# Side-chain swaps in a minibinder against a nucleotidyltransferase domain

A tryptophan on a β-strand, with aspartates to one side and hydrophobic residues to another, marks this site on a bacterial nucleotidyltransferase domain-containing protein.

Target sequence: MPVRSLTSAVLRWPAREEVLACARRWARALGRRDPVVEEVWCVGSCARGDWGVGSDLDVVVIVGQAPPSPVERRARYEPEGVPVPADLWVYTREEWERLARRSPHVTRRWEAEKLDLLSEGASPTPGRD

Starting binder, 63 residues: SLRPFKYMRMILRYYEIGDRELFEESYKEFKENRKKFYKYAKSQGLEKEFLEIEKLLDELAAQ

The two are predicted to dock like this:
Amino acid sequence: MPVRSLTSAVLRWPAREEVLACARRWARALGRRDPVVEEVWCVGSCARGDWGVGSDLDVVVIVGQAPPSPVERRARYEPEGVPVPADLWVYTREEWERLARRSPHVTRRWEAEKLDLLSEGASPTPGRD
Amino acid sequence: SLRPFKYMRMILRYYEIGDRELFEESYKEFKENRKKFYKYAKSQGLEKEFLEIEKLLDELAAQ
Repeated sequence: MPVRSLTSAVLRWPAREEVLACARRWARALGRRDPVVEEVWCVGSCARGDWGVGSDLDVVVIVGQAPPSPVERRARYEPEGVPVPADLWVYTREEWERLARRSPHVTRRWEAEKLDLLSEGASPTPGRD
Repeated sequence: SLRPFKYMRMILRYYEIGDRELFEESYKEFKENRKKFYKYAKSQGLEKEFLEIEKLLDELAAQ
């Protein structure tokens, strides 16, 4: 048995590429089952490549509409199957546009660094995939 | 799921990025469901941590 497989949880943090692969699987499944999902992004250290021990995944989900309850919203879009802790932000398109007007520094930074997790055939095509 | 610490963390993250609108909305819903969140935290032996984070959220909401 390889020593690395026995110690990865204690001595090593999951690789950036493994985390992204898990995140993409989750995001594509989400996009297939929920037609209001328009975009799913990775932002932050994972998106920038500043990945190391203790790094969290930062996920932004953009939807056409969302439950009015923030608790229900989080429950619906919580990332699953990702081997590190994840932070989640869920915005409707309208909410994102409002945030861009009020806090352009943050939204501009995220728009510039984001990695599309729905890429490679995950374009919104209702009921076709 | 009723994961209070994960939810409270996300309220803080809305504040940190400057999204006052969703900070206020999520803080309001947190307080409306406080009893359930508190009961869950208490069942995990994390009552003190819950109260400390709640105090911070209350202070930020009062700004």

All structures and binding outcomes here are computed predictions, not laboratory measurements. Each round alters the running best, initially the starting binder. Swapped residues belong to the binder, and their partners, numbered 56 and above, to the target.

## Round 1: Arg3→Lys

Arg3, in the binder's opening loop, has no lasting target contact. What is the expected affinity change with lysine?

Result: None to speak of, so the running best stands. Lys3 also finds no steady partner, probably explaining why this charge-preserving swap matters little.

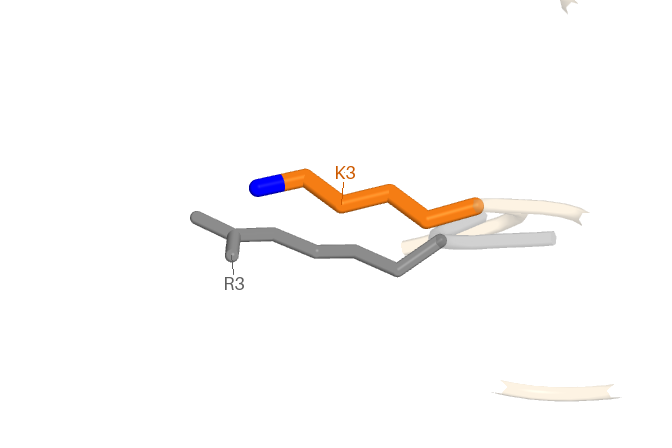
Arg3→Lys, with the old side chain gray and the new orange; target residues, blue in close-ups, are too distant to appear. Only one of the repeated predictions is pictured each time, with dashes for its possible hydrogen bonds; the text counts only contacts that most of the models share.

## Round 2: Tyr7→Val

Tyr7, in helix 1, rests against target Val71. Where does the valine variant stand relative to the running best in predicted binding?

Result: Far ahead, and it becomes the running best. Val7 still touches Val71, while binder Met10 reaches Pro70 and binder Tyr14 hydrogen-bonds to the Val90 backbone. A smaller side chain may let the helix settle more snugly.

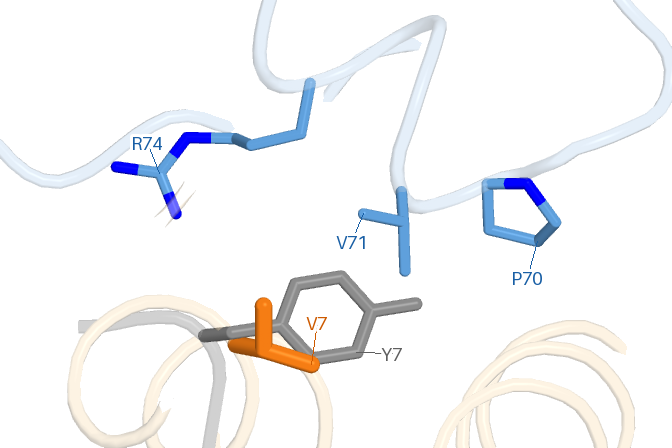
Tyr7→Val beside target Pro70, Val71 and Arg74.

## Round 3: Leu22→Glu

Leu22, in helix 2, leans on target Tyr91. Would you expect glutamate to destabilise the complex?

Result: Yes, severe destabilisation is predicted, so leucine stays. Glu22 loses the Tyr91 contact and lies near Glu95, suggesting that charge repulsion replaces hydrophobic packing.

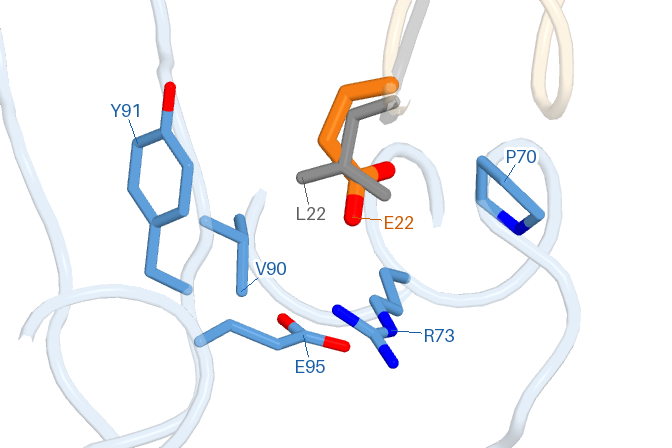
Leu22→Glu with target Pro70, Arg73, Tyr91 and Glu95.

## Round 4: Lys6→Arg and Asp19→Phe

Lys6, in helix 1, forms a salt bridge with target Glu78. Asp19, in the loop between helices, hydrogen-bonds to Tyr91 and touches both it and Leu99. With these swaps, is the binder predicted to become less sticky?

Result: Yes, much less, and neither is kept. No reliable bound arrangement emerges. Phenylalanine cannot supply aspartate's hydrogen bond, but either swap could be responsible.

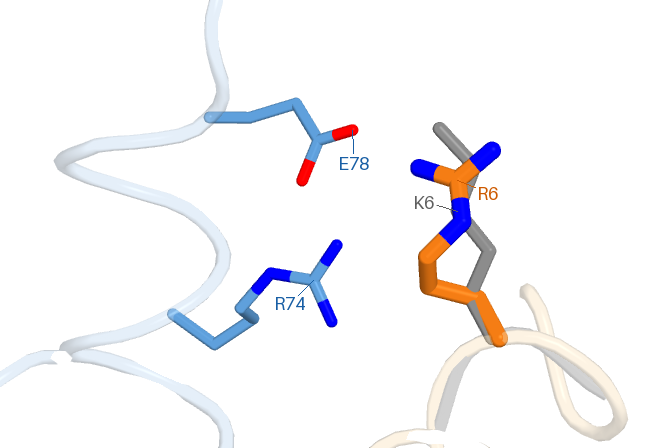
Lys6→Arg overlaid on the earlier pose, with target Arg74 and Glu78.

## Round 5: Val7→Thr and Glu25→Lys

Val7 contacts target Val71, while Glu25, in helix 2, grazes Pro70. What affinity change is expected for this pair?

Result: An increase, and both swaps enter the running best. Thr7 hydrogen-bonds to Arg74, and Lys25 lies against Pro70, though near the similarly charged Arg73. Binder Met10 shifts from Pro70 and Arg74 to Asp87 and Trp89. Adding a hydroxyl at valine's size may help, but the two contributions cannot be separated.

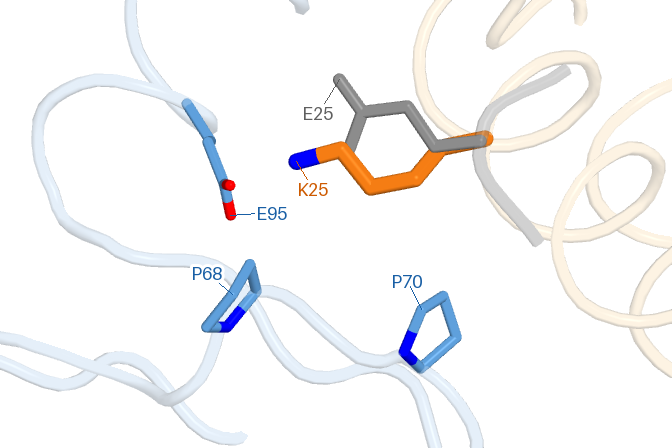
Glu25→Lys with target Pro68, Pro70 and Glu95.

## Round 6: Arg9→Pro

Arg9, in helix 1, makes salt bridges to target Asp56 and Asp87. Where does the proline variant stand in predicted binding?

Result: Far behind the running best, and it is dropped. Its placement is uncertain. Proline removes the charge and lacks the backbone NH that helices use, so both pairing and shape probably suffer.

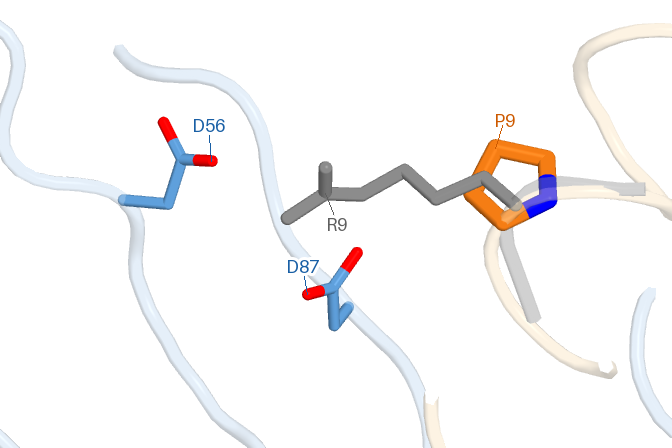
Arg9→Pro overlaid on the earlier pose, with target Asp56 and Asp87.

## Round 7: Met10→Lys

Met10, in helix 1, nestles against target Asp87 and Trp89. Would you expect lysine to destabilise the complex?

Result: Yes, the predicted loss is large, and methionine stays. The variant has no dependable docking position. Burying a charge beside tryptophan may cost more than the nearby aspartate repays.

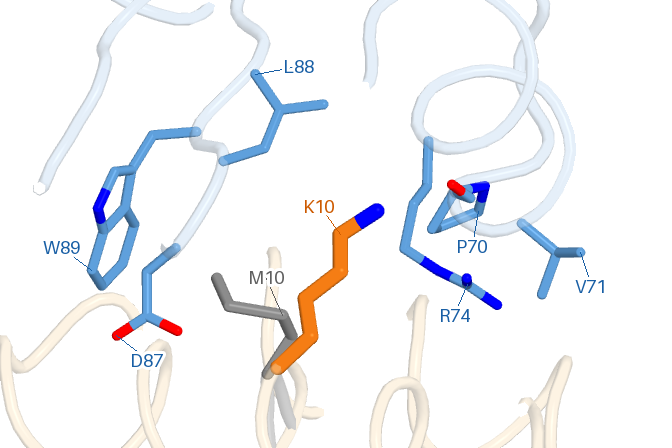
Met10→Lys overlaid on the earlier pose, with target Arg74, Asp87 and Trp89.

## Round 8: Arg13→Leu

Arg13, in helix 1, pairs with target Asp58 and Asp87 and touches Trp89. Does leucine make the modelled binder less sticky?

Result: No, about equally sticky, and the running best keeps arginine. Leu13 packs against Asp87 and Trp89, and its backbone hydrogen-bonds to Trp89. These contacts, with new ones to Arg74 elsewhere, may offset the lost salt bridges, including binder Arg9's to Asp56.

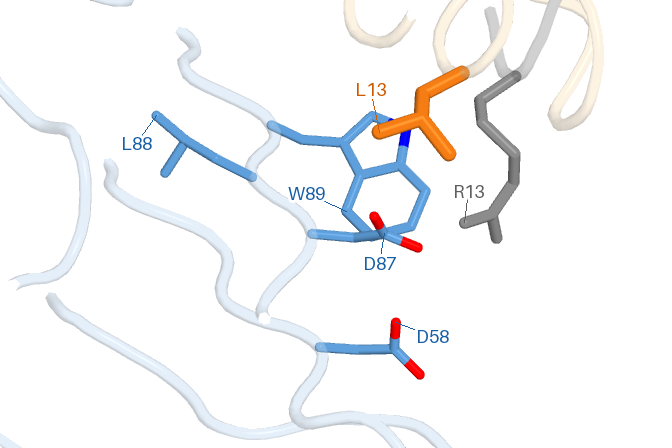
Arg13→Leu with target Asp58, Asp87 and Trp89.

## Round 9: Glu29→Met

Glu29, in helix 2, sits against target Ser69 and Val71, hydrogen-bonding to the serine and the valine's backbone. What is the expected affinity change with methionine?

Result: A large decrease, so glutamate stays. The binder cannot be placed with confidence, plausibly because methionine cannot reproduce those hydrogen bonds.

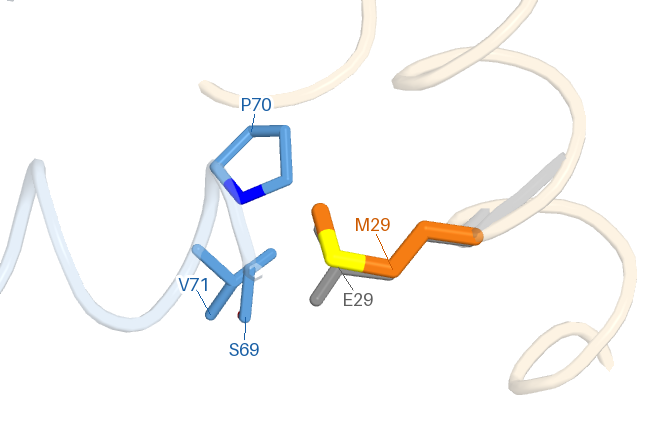
Glu29→Met overlaid on the earlier pose, with target Ser69, Pro70 and Val71.

## Round 10: Lys25→Ala

Lys25 touches target Pro70 near Arg73. Where does the alanine variant stand in predicted binding?

Result: About level with the running best, which keeps lysine. Ala25 only brushes Pro70. Lysine's packing seems dispensable, so the gain in round 5 may have come from Thr7 or from removing Glu25.

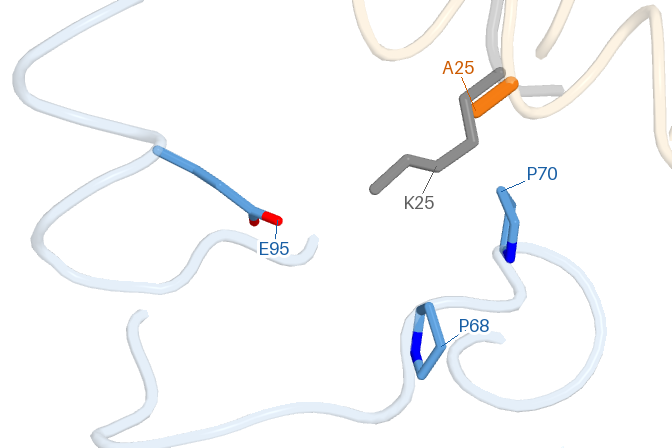
Lys25→Ala with target Pro68, Pro70 and Glu95.

## Round 11: Met10→Gly and Glu29→His

Met10 contacts target Asp87 and Trp89, while Glu29 hydrogen-bonds to Ser69 and Val71. Would you expect these swaps to destabilise the complex?

Result: Yes, it is likely much less stable, and both are dropped. No trustworthy pose results. Glycine removes packing and may loosen the helix, while histidine may miss the hydrogen bonds; their shares are unknown.

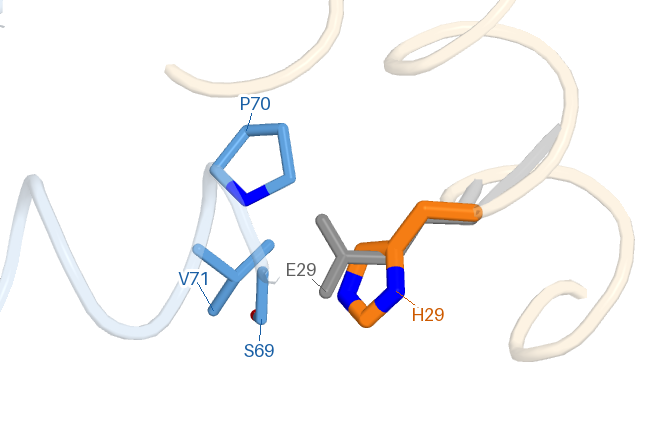
Glu29→His overlaid on the earlier pose, with target Ser69, Pro70 and Val71.

## Round 12: Lys6→Leu

Lys6 lies along target Arg74, pairs with Glu78 and hydrogen-bonds to the Ala86 backbone. Is leucine predicted to make the binder less sticky?

Result: Yes, far less, so lysine stays. Leu6 retains only the Arg74 contact, and binder Met10 leaves Asp87 and Trp89. Lysine's charged tip probably helps position the helix.

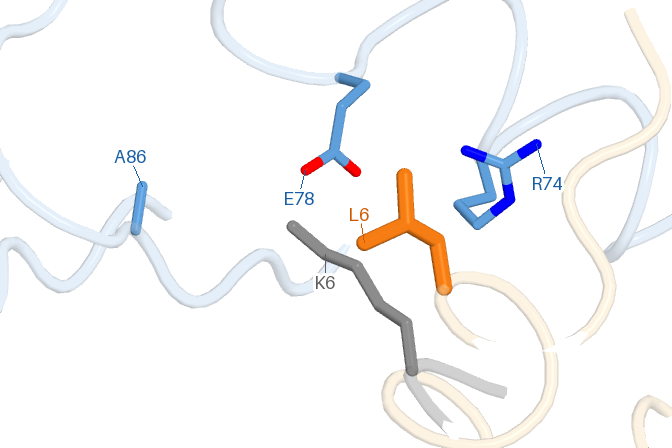
Lys6→Leu with target Arg74, Glu78 and Ala86.

## Round 13: Leu2→Asn and Glu21→His

Leu2, in the opening loop, has no steady partner. Glu21, in helix 2, makes salt bridges to target Arg98 and Arg102. What affinity change is expected from these swaps?

Result: A steep decrease, and neither is kept. The bound geometry is unresolved. Losing the salt bridges is a plausible cause, though the Leu2 swap may contribute.

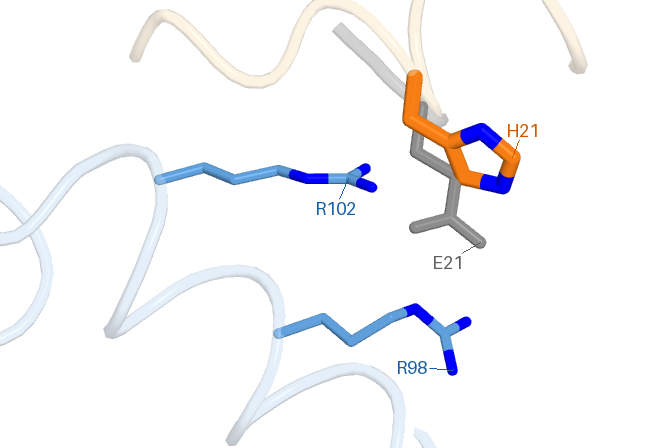
Glu21→His overlaid on the earlier pose, with target Arg98 and Arg102.

## Round 14: Arg9→Pro and Glu21→Ile

Arg9 pairs with target Asp56 and Asp87, and Glu21 with Arg98 and Arg102. Where does this variant stand in predicted binding?

Result: Far behind the running best, and it is set aside. No convincing complex is modelled. Arg9→Pro alone already causes a large drop, so isoleucine's effect remains unclear.

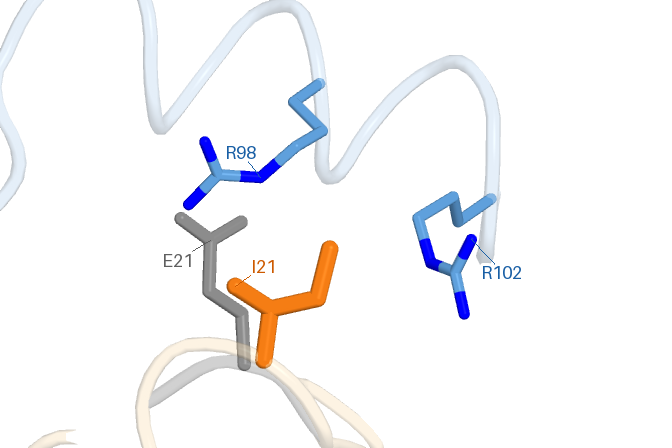
Glu21→Ile with target Arg98 and Arg102.

## Round 15: Leu22→Met

Leu22 rests on target Tyr91. Would you expect methionine to destabilise the complex?

Result: No, the complex is likely stabilised, and this becomes the running best. Met22 only skims Pro70, Arg73 and Tyr91, so the contacts do not explain the gain. A flexible, uncharged chain may suit this space.

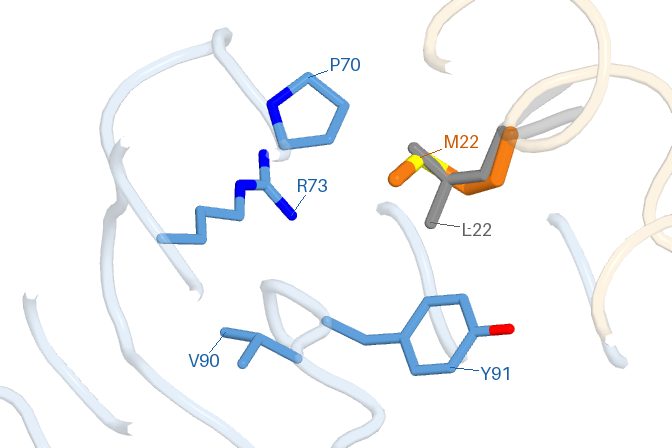
Leu22→Met with target Pro70, Arg73, Val90 and Tyr91.

## Round 16: Glu29→Ile

Glu29 hydrogen-bonds to target Ser69 and the Val71 backbone. With isoleucine, does the modelled binder become less sticky?

Result: Yes, much less, so glutamate remains. Ile29 touches Ser69 and Pro70 without hydrogen bonding, and binder Lys25 loses Pro70. As with methionine, nonpolar bulk appears a poor substitute for the carboxylate.

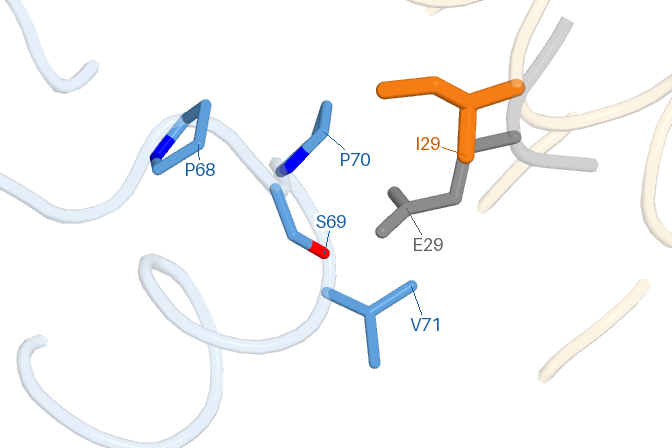
Glu29→Ile with target Ser69, Pro70 and Val71.

## Round 17: Ile17→Lys

Ile17, at the end of helix 1, sits among target Trp89, Val106 and Trp110. What is the expected affinity change with lysine?

Result: A large decrease, so isoleucine stays. Lys17 touches both tryptophans but loses Val106, and binder Lys6 and Thr7 lose their hydrogen bonds to Ala86 and Arg74. This hydrophobic patch probably accommodates a charge poorly.

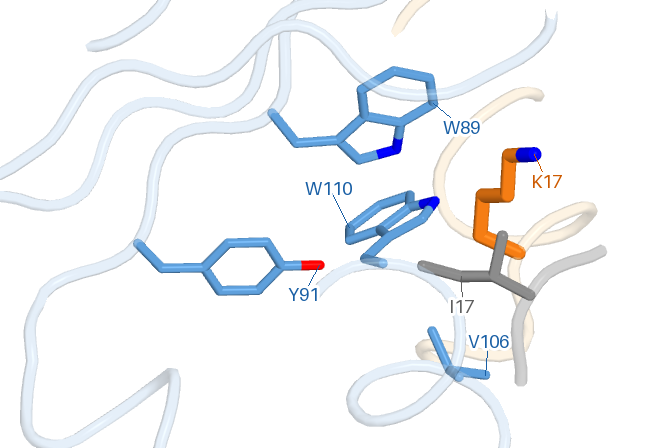
Ile17→Lys with target Trp89, Tyr91, Val106 and Trp110.

## The resulting design

The overall best comes from round 15 and carries Tyr7→Thr, Leu22→Met and Glu25→Lys. Its predicted binding is far better than the start's, and its interface is confidently modelled.

Final sequence: SLRPFKTMRMILRYYEIGDREMFEKSYKEFKENRKKFYKYAKSQGLEKEFLEIEKLLDELAAQ

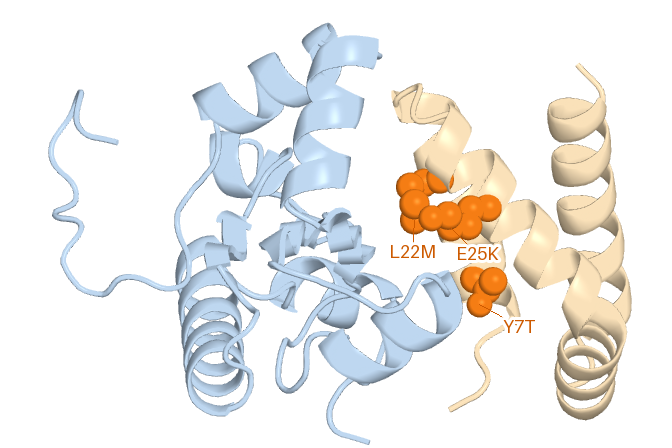
The final complex, with the target pale blue, the binder pale orange and side chains that differ from the start as orange spheres.

## What this target wants

Along binder helix 1, the predictions favor Lys6 facing target Glu78, Arg9 facing Asp56 and Asp87, and hydrophobic Met10 and Ile17 around Trp89. Position 7 does better with a small branched side chain than with tyrosine, while position 13 accepts arginine or leucine.

Along binder helix 2, they favor Glu29 hydrogen-bonding to target Ser69 and the Val71 backbone, and an uncharged residue at 22, preferably methionine. Position 25 accepts lysine or alanine. Binder Asp19, facing Tyr91, and Glu21, facing Arg98 and Arg102, seem worth keeping, though the evidence comes only from paired swaps.

The predictions argue against lysine at binder positions 10 or 17, glutamate at 22, proline at 9, and nonpolar replacements for Lys6 or Glu29.